# Substitutions in an antibody against a hemerythrin domain

The surface covered by this antibody was mostly helical and rich in charged side chains, with histidines and a few leucines among them and a loop near the N-terminus alongside. It belonged to a hemerythrin domain-containing protein from Kineosporiaceae, of which the sequence here may be a single domain.

Target sequence: MTNPRGDGLRSVAEQSEEERGGPGSILSRQSRDHADLDALMRAHDAETDPDARGRVLAELAERALRHAFAEETVLFPAYRTHLPEHGEELTRHIEGDHQQVNELLEQLQDADPRSAGYDELVHRAFEVIRHDAHDEEDDLLPRLQRAASAEELRAIGAAW

Starting antibody Fv: VH: QVQLVQSGAEVKKPGSSVKVSCRASGGDSIFSAYSWVRQAPGQGLEWMGGIRLLSETTHYAQKFQGRVTITADASTSTAYMELSSLRSEDTAVYYCARSERGSSPDSPGSYRAFAYWGQGTLVTVSS VL: AIRMTQSPSSVSASVGDRVTITCRASQSIYLYFAWYQQKPGKAPKLLIYSASRLLSGVPSRFSGSGSGTDFTLTISSLQPEDFATYYCQQSYSRVWTFGPGTKVDIK

Backbone model:
């Protein structure tokens, strides 16, 4: 009897931690990071005090930019290694999304939370961050999961 | 400009199967996703399932689980939907719809919306 | 699966009227929400994505608002070509769901 593991046919969000390859797997590490980012976005939206909203945004921005950097340094090599036919196209696409997030968050870090247009910029940034996370969990990471062994997924996760 | 062209109308007997095709005239990318949506006469839209080309995964509405199979052929840029064990209540127009993950936050594909629809295929199930 | 409801199920209106249609999701779907228009015998047509963004070519009399669970489509001044059925749709989960539709008829 084989232990259950993910076959890359389901979203990471629908998999158990064991199916993702265990708590040290890149799939599990990504899922946790994405949940943390979403929680910060919800906390920002629930906050009514402009100064408190700015503090939550600052924490969110730091985490999002660090997450994107780690993706570019850890996941991009993994996509190129395990998905050689698609790796260049995937990494170029993700890099474009990261550039958008970076530009939006830089504008927001300089913006007054009370200013006109602040909420629209926040809304836009959150949309892009949520897209990136959901597409990774629904499509990119399952595709990686089909191309890599559970041991390889844990090695990628250790470098995260 | 993407256009989706579906196969022609079909008349089927109860208990048989139907396979409807949907060809994308501009070609596919790995970022494309297709859905199949049906509409019985006088009724609303009913999502049946879809396929995401990047992950090569399929998803089905619970109602159709076990009877519907959705596939895609990259060499022909064609998606397929096969519905088995047909009943009279399966008489409907079957639409394919396509979304495409874009790199622009202003595109409908970035929000998983379906900007492209086929013309629909009438499937009539009668004894 | 995420349930989508719409209100009203139908409305009779005259050219020039303001029409408002609401849609509610059974859980937060953030901005993964779209409005479609369908005329008899034709495929649905995307009008609005991301709750409030008009697809290129859609007239400015259409507007969408909302986030989370409650969403609204407004037609500010109804035109003859707007008599159709309108469907909302969530795209947050991998099992997508349409609302039951709102038919806008000539009064």
């Amino acid at each position: 009897m084989t232990n259950p593991r993910g076959d890359g046919l389901r979203s990471v969000a629908e998999q158990s931690e064991e199916e993702r390859g265990g708590p040290g797997s890149i799939l599990s590490r990504q899922s946790r990071d994405h949940a943390d980012l979403d929680a910060l976005m919800r906390a920002h939206d629930a906050e009514t005090d402009p100064d408190a909203r700015g503090r939550v945004l600052a924490e969110l921005a730091e985490r999002a930019l660090r997450h994107a950097f780690a993706e570019e340094t850890v996941l991009f090599p993994a996509y190129r290694t395990h998905l050689p036919e698609h790796g260049e196209e995937l990494t170029r696409h993700i890099e474009g999304d990261h550039q958008q997030v970076n530009e939006l968050l830089e504008q927001l870090q300089d913006a007054d939370p009370r200013s006109a247009g602040y909420d629209e910029l926040v809304h836009r940034a959150f949309e892009v961050i949520r897209h990136d996370a959901h597409d990774e969990e629904d499509d990119l990471l399952p595709r990686l999961q089909r191309a890599a062994s559970a041991e390889e997924l844990r090695a990628i996760g250790a470098a995260w | 400009q993407v256009q989706l062209v579906q196969s022609g109308a079909e008349v089927k007997k109860p208990g048989s199967s139907v396979k409807v095709s949907c060809r994308a005239s501009g070609g596919d990318s790995i970022f494309s996703a297709y859905s199949w949506v049906r509409q019985a006469p006088g009724q609303g839209l009913e999502w049946m399932g879809g396929i995401r080309l990047l992950s090569e995964t399929t998803h089905y509405a619970q109602k159709f689980q076990g009877r519907v199979t959705i596939t895609a052929d990259a060499s022909t840029s064609t998606a397929y939907m096969e519905l088995s064990s047909l009943r009279s209540e399966d008489t409907a127009v079957y639409y394919c719809a396509r979304s495409e993950r874009g790199s622009s936050p202003d595109s409908p594909g970035s929000y998983r919306a379906f900007a492209y629809w086929g013309q629909g295929t009438l499937v009539t199930v009668s004894s | 699966a995420i349930r989508m409801t719409q209100s009203p199920s139908s409305v009779s209106a005259s050219v020039g009227d303001r029409v408002t249609i609401t849609c509610r999701a059974s859980q937060s779907i953030y901005l993964y929400f779209a409005w479609y228009q369908q005329k008899p015998g034709k495929a649905p047509k995307l009008l609005i994505y991301s709750a409030s963004r008009l697809l290129s070519g859609v007239p400015s009399r259409f507007s969408g608002s909302g986030s989370g669970t409650d969403f609204t489509l407004t037609i500010s001044s109804l035109q003859p070509e707007d008599f159709a059925t309108y469907y909302c749709q969530q795209s947050y989960s991998r099992v997508w769901t349409f609302g039951p539709g709102t038919k806008v008829d000539i009064k």

The prefixes H: and L: mark the antibody's heavy and light chains, and target residues have no prefix. Numbering runs sequentially along each chain. All structures and binding outcomes were computational estimates, and none was measured. Each candidate was built on the best design so far and compared with it.

## H:I30→L and H:P105→S

The pairing of H:I30→L in CDR-H1 with H:P105→S in CDR-H3 was predicted to diminish binding. Leucine kept isoleucine's contacts with H86 and E89 but lost L90. Serine replaced proline's packing against Q100 with hydrogen bonds to Q100 and R124. Those bonds may not have repaid the lost nonpolar contact, although neither substitution was tested alone.

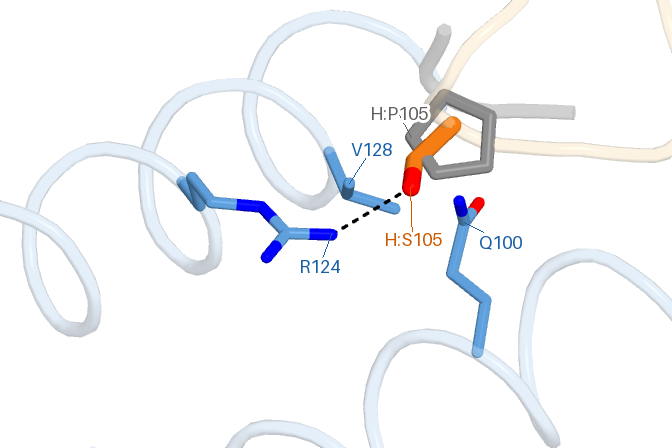
H:P105→S near Q100, R124 and V128, with the old side chain gray, the new one orange and target residues blue. Each close-up shows one of several predicted models, with close polar atoms joined by dashes; the description keeps to bonds found in a majority of the models.

## H:R52→P and H:Y111→P

Predicted affinity decreased sharply with H:R52→P in CDR-H2 and H:Y111→P in CDR-H3. The arginine had formed a salt bridge with D139, and the tyrosine a hydrogen bond with E127. Proline can supply neither and restricts the backbone, which may explain why this candidate could not be placed reliably on the target.

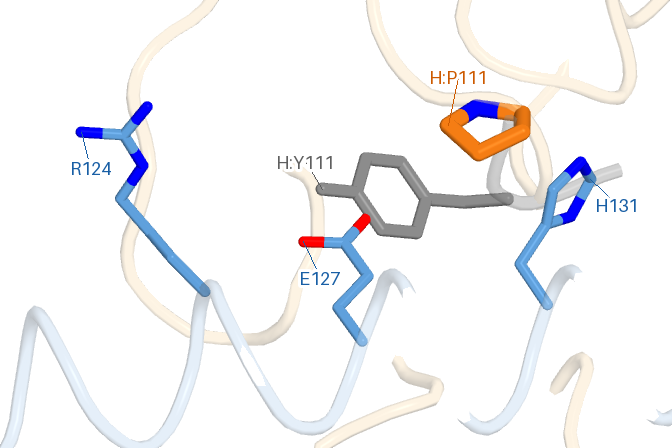
H:Y111→P with target residues R124, E127 and H131.

## H:R52→H and H:D106→P

Combining H:R52→H with H:D106→P in CDR-H3 made predicted binding much weaker. Histidine still lay against D139 but formed no salt bridge, while proline gave up aspartate's bridge to R124 and only grazed E127. Removing both charge pairs at once was a plausible cause.

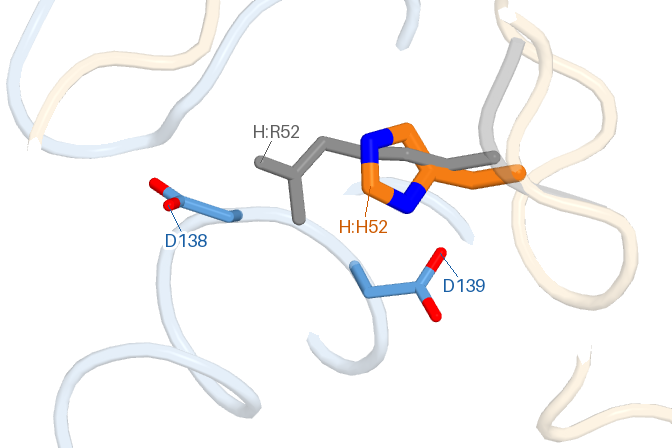
H:R52→H beside target residues D138 and D139.

## L:Y30→A

On its own, L:Y30→A in CDR-L1 was expected to hurt binding. The tyrosine had rested against R130, whereas alanine made no lasting contact, suggesting that the ring provided useful packing. The salt bridge between H:R52 and D139 also disappeared. The starting antibody remained the best design so far.

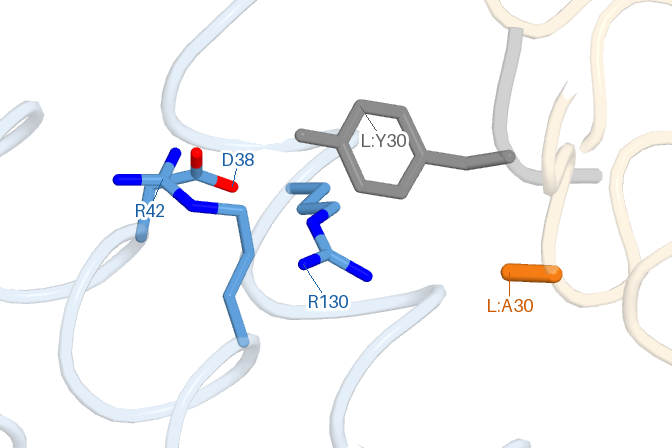
L:Y30→A with target residues D38, R42 and R130.

## H:S103→D and H:P108→A

The candidate carrying H:S103→D and H:P108→A, both in CDR-H3, came out ahead in the prediction. The serine had brushed H93 and D97, the aspartate brushed only H93, and neither residue at H:108 engaged the target steadily. Elsewhere, H:R52 lost its salt bridge and H:Y111 its packing against E127. These contacts did not explain the gain. Both substitutions were carried forward.

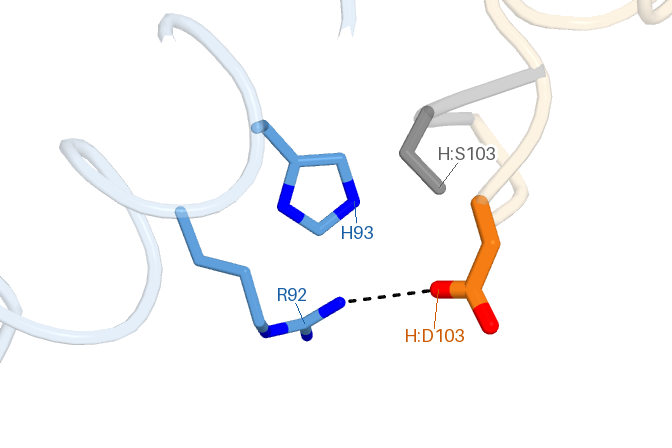
H:S103→D near R92 and H93, with the old binder laid onto the new pose.

## H:R52→Y and L:Y92→W

Predicted affinity increased when H:R52→Y was joined by L:Y92→W in CDR-L3. The arginine had by now only packed against D139, and tyrosine covered D138 as well. Tryptophan kept the contact with H134 and extended to R130. Broader aromatic packing may have helped, though neither substitution could be credited separately. Both entered the best design so far.

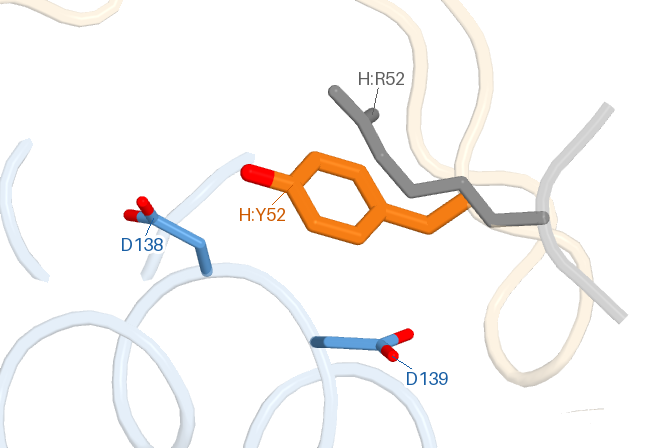
H:R52→Y beside target residues D138 and D139.

## H:S55→G

The CDR-H2 substitution H:S55→G was predicted to diminish binding greatly. Serine had hydrogen-bonded to D139 through both side chain and backbone, made a backbone bond to R146 and touched R143. With glycine, no dependable binding arrangement emerged. Losing the hydroxyl and loosening the loop could both have contributed.

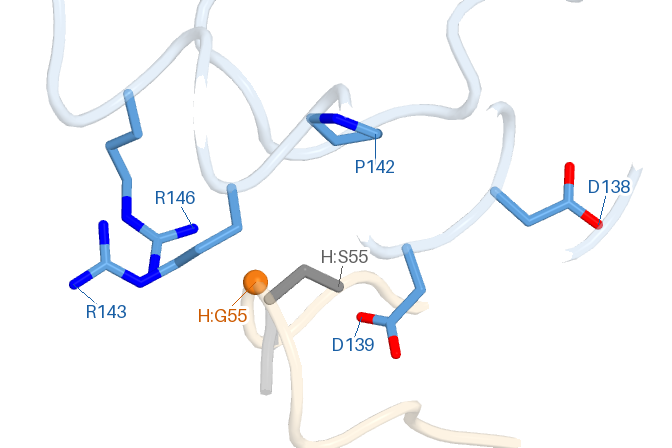
H:S55→G laid onto the earlier pose, near D139, P142, R143 and R146.

## H:L54→R

With H:L54→R, next door in the same loop, the candidate came out far behind in the prediction. Leucine had nestled among H86, L90, D139, L140 and R143, but the arginine variant's placement was uncertain. A long, positive side chain probably suited neither the target's leucines nor the nearby R143.

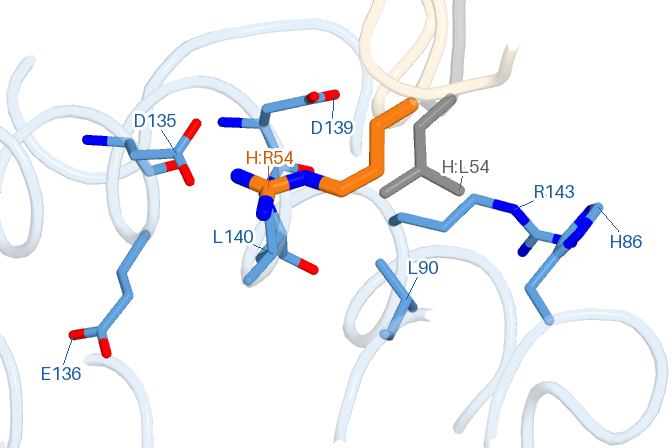
H:L54→R laid onto the earlier pose, among H86, L90, D139, L140 and R143.

## H:F31→H and H:G109→Y

Predicted binding was far weaker after H:F31→H in CDR-H1 and H:G109→Y in CDR-H3. Phenylalanine had pressed against E89, L90 and H93, whereas histidine merely skimmed L90, H93 and R143. The new tyrosine just reached H131, where glycine had made no steady contact, and the antibody shifted on the target. Either the more polar ring or the added bulk could have been responsible.

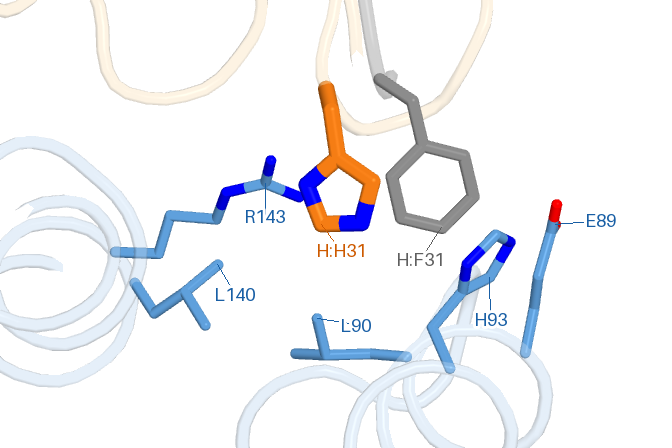
H:F31→H with target residues E89, L90, H93 and R143.

## L:L31→S

In CDR-L1, L:L31→S was predicted to boost binding. Leucine had leaned on H123, while serine hydrogen-bonded to E127 through both its backbone and its hydroxyl. The neighboring L:Y30 also gained contact with F126. A small hydrogen-bond donor seemed a better partner for the carboxylate of E127, and the substitution was kept.

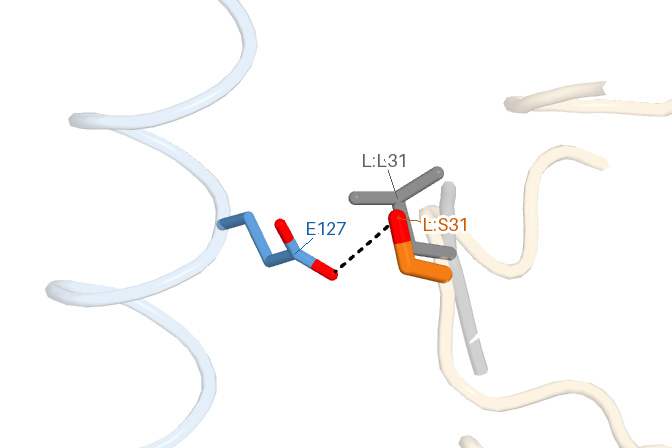
L:L31→S beside E127, with the old binder laid onto the new pose.

## H:T57→V and L:W92→Y

Together, H:T57→V in CDR-H2 and the reversion L:W92→Y left predicted affinity essentially unchanged. Valine kept threonine's contact with R10, exchanged L9 for P142 and lost the hydrogen bond to the D138 backbone. Tyrosine retained H134 but released R130 and H131. New contacts elsewhere, including a hydrogen bond from H:H59 to E14, may have compensated. Neither substitution was adopted.

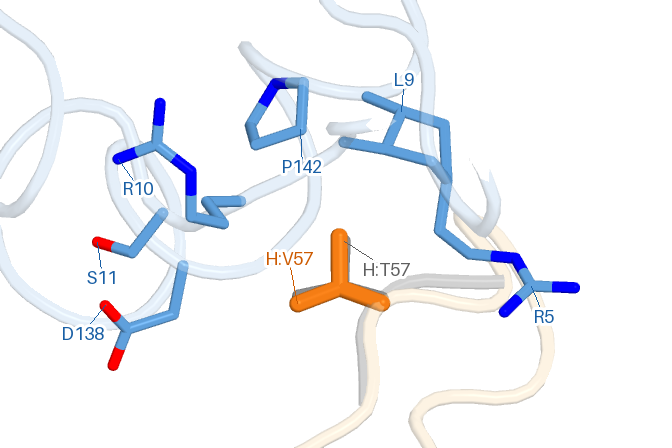
H:T57→V with target residues L9, R10, D138 and P142.

## H:S55→Y

The substitution H:S55→Y was expected to hurt binding severely. Tyrosine lay against L90, D139 and L140 and made a backbone bond to R143, but serine's hydrogen bonds to D139 were gone. The antibody moved, and H:E56 lost its salt bridge with R146. Taken with the glycine result, this suggested that the site favored a small side chain able to bond to D139.

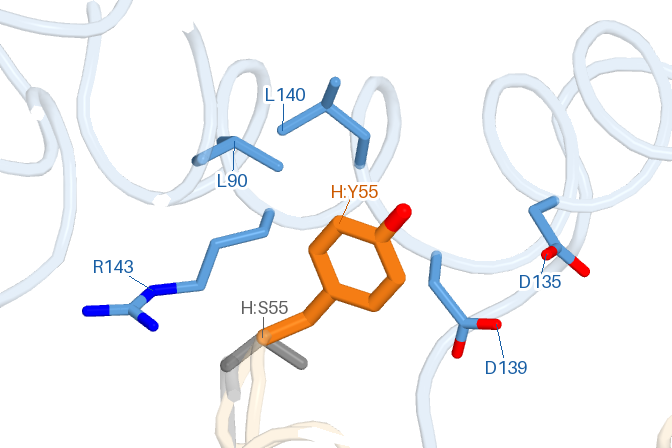
H:S55→Y near L90, D139, L140 and R143, with the old binder laid onto the new pose.

## L:Y30→V and L:Y32→K

Predicted affinity decreased with the CDR-L1 pair L:Y30→V and L:Y32→K. L:Y30 had spanned H123, F126, E127 and R130, hydrogen-bonding to the last, while valine scarcely reached H123. Lysine preserved the hydrogen bond and packing between L:32 and H131 but lost E127. The reduced aromatic surface was a likely cause, consistent with the earlier alanine at L:30.

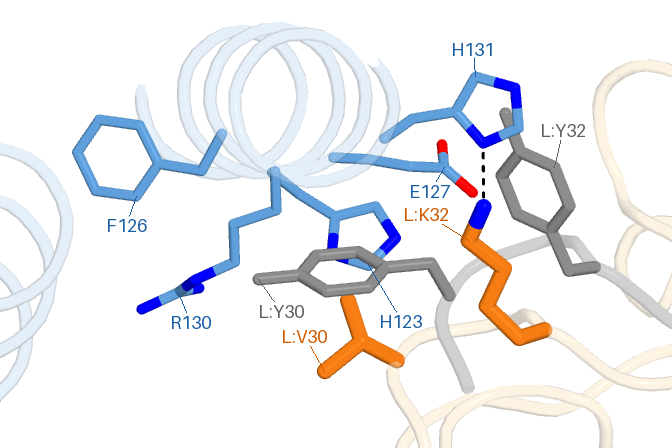
L:Y30→V and L:Y32→K with H123, F126, E127, R130 and H131.

## L:Y32→W

The candidate with L:Y32→W came out about level in the prediction. Tyrosine had contacted E127 and H131 and hydrogen-bonded to H131. Tryptophan bonded to E127 instead and lay against R130, H131 and H134. With other contacts both gained and lost, the rings appeared to serve similarly well, and tyrosine stayed.

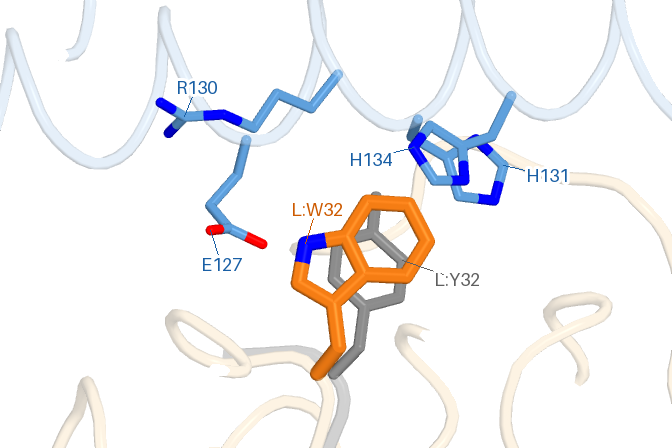
L:Y32→W near E127, R130, H131 and H134, with the old binder laid onto the new pose.

## H:I30→E and L:Y30→R

Introducing H:I30→E and L:Y30→R made predicted binding much weaker. Isoleucine had contacted H86 and E89, and tyrosine the helix from H123 to R130. No trustworthy pose was found for the new pair. Charge repulsion was one possible reason, since glutamate would have sat near E89 and arginine near R130. Neither was kept.

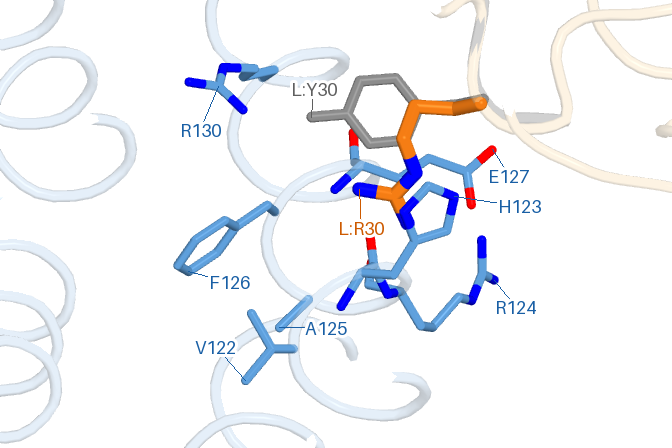
L:Y30→R laid onto the earlier pose, near H123, F126, E127 and R130.

## The final design

The best design overall carried H:R52→Y, H:S103→D, H:P108→A, L:L31→S and L:Y92→W. Its predicted binding was far stronger than that of the starting antibody, and its interface was modelled with confidence.

Final sequence: VH: QVQLVQSGAEVKKPGSSVKVSCRASGGDSIFSAYSWVRQAPGQGLEWMGGIYLLSETTHYAQKFQGRVTITADASTSTAYMELSSLRSEDTAVYYCARSERGDSPDSAGSYRAFAYWGQGTLVTVSS VL: AIRMTQSPSSVSASVGDRVTITCRASQSIYSYFAWYQQKPGKAPKLLIYSASRLLSGVPSRFSGSGSGTDFTLTISSLQPEDFATYYCQQSWSRVWTFGPGTKVDIK

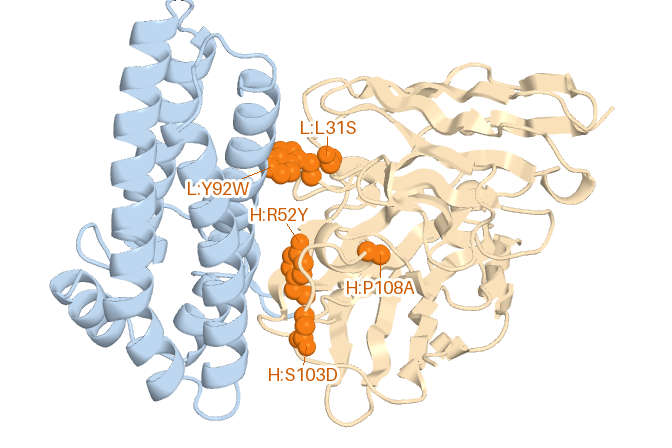
The whole final complex, with the target pale blue, the antibody pale orange and side chains that differ from the start as orange spheres.

## What this target wanted from a binder

In the heavy chain, the predictions favored a closely fitted CDR-H2, with nonpolar H:L54 against L90 and L140 and small, polar H:S55 bonded to D139. Hydrophobic H:I30 and H:F31 along the H86 to H93 stretch also seemed preferred, although they were changed only in paired substitutions.

In the light chain, the predictions favored tyrosine at L:30 against R130, a small hydrogen-bond donor at L:31 for E127, and either tyrosine or tryptophan at L:32 beside H131. The aromatic H:Y52 and L:W92 were supported only as a pair, as were H:D103 and H:A108.

The predictions argued against removing or greatly enlarging the H:S55 side chain, putting a positive charge at H:54 and shrinking L:Y30. More tentatively, they disfavored prolines in place of polar contacts and new charges beside like charges on the target.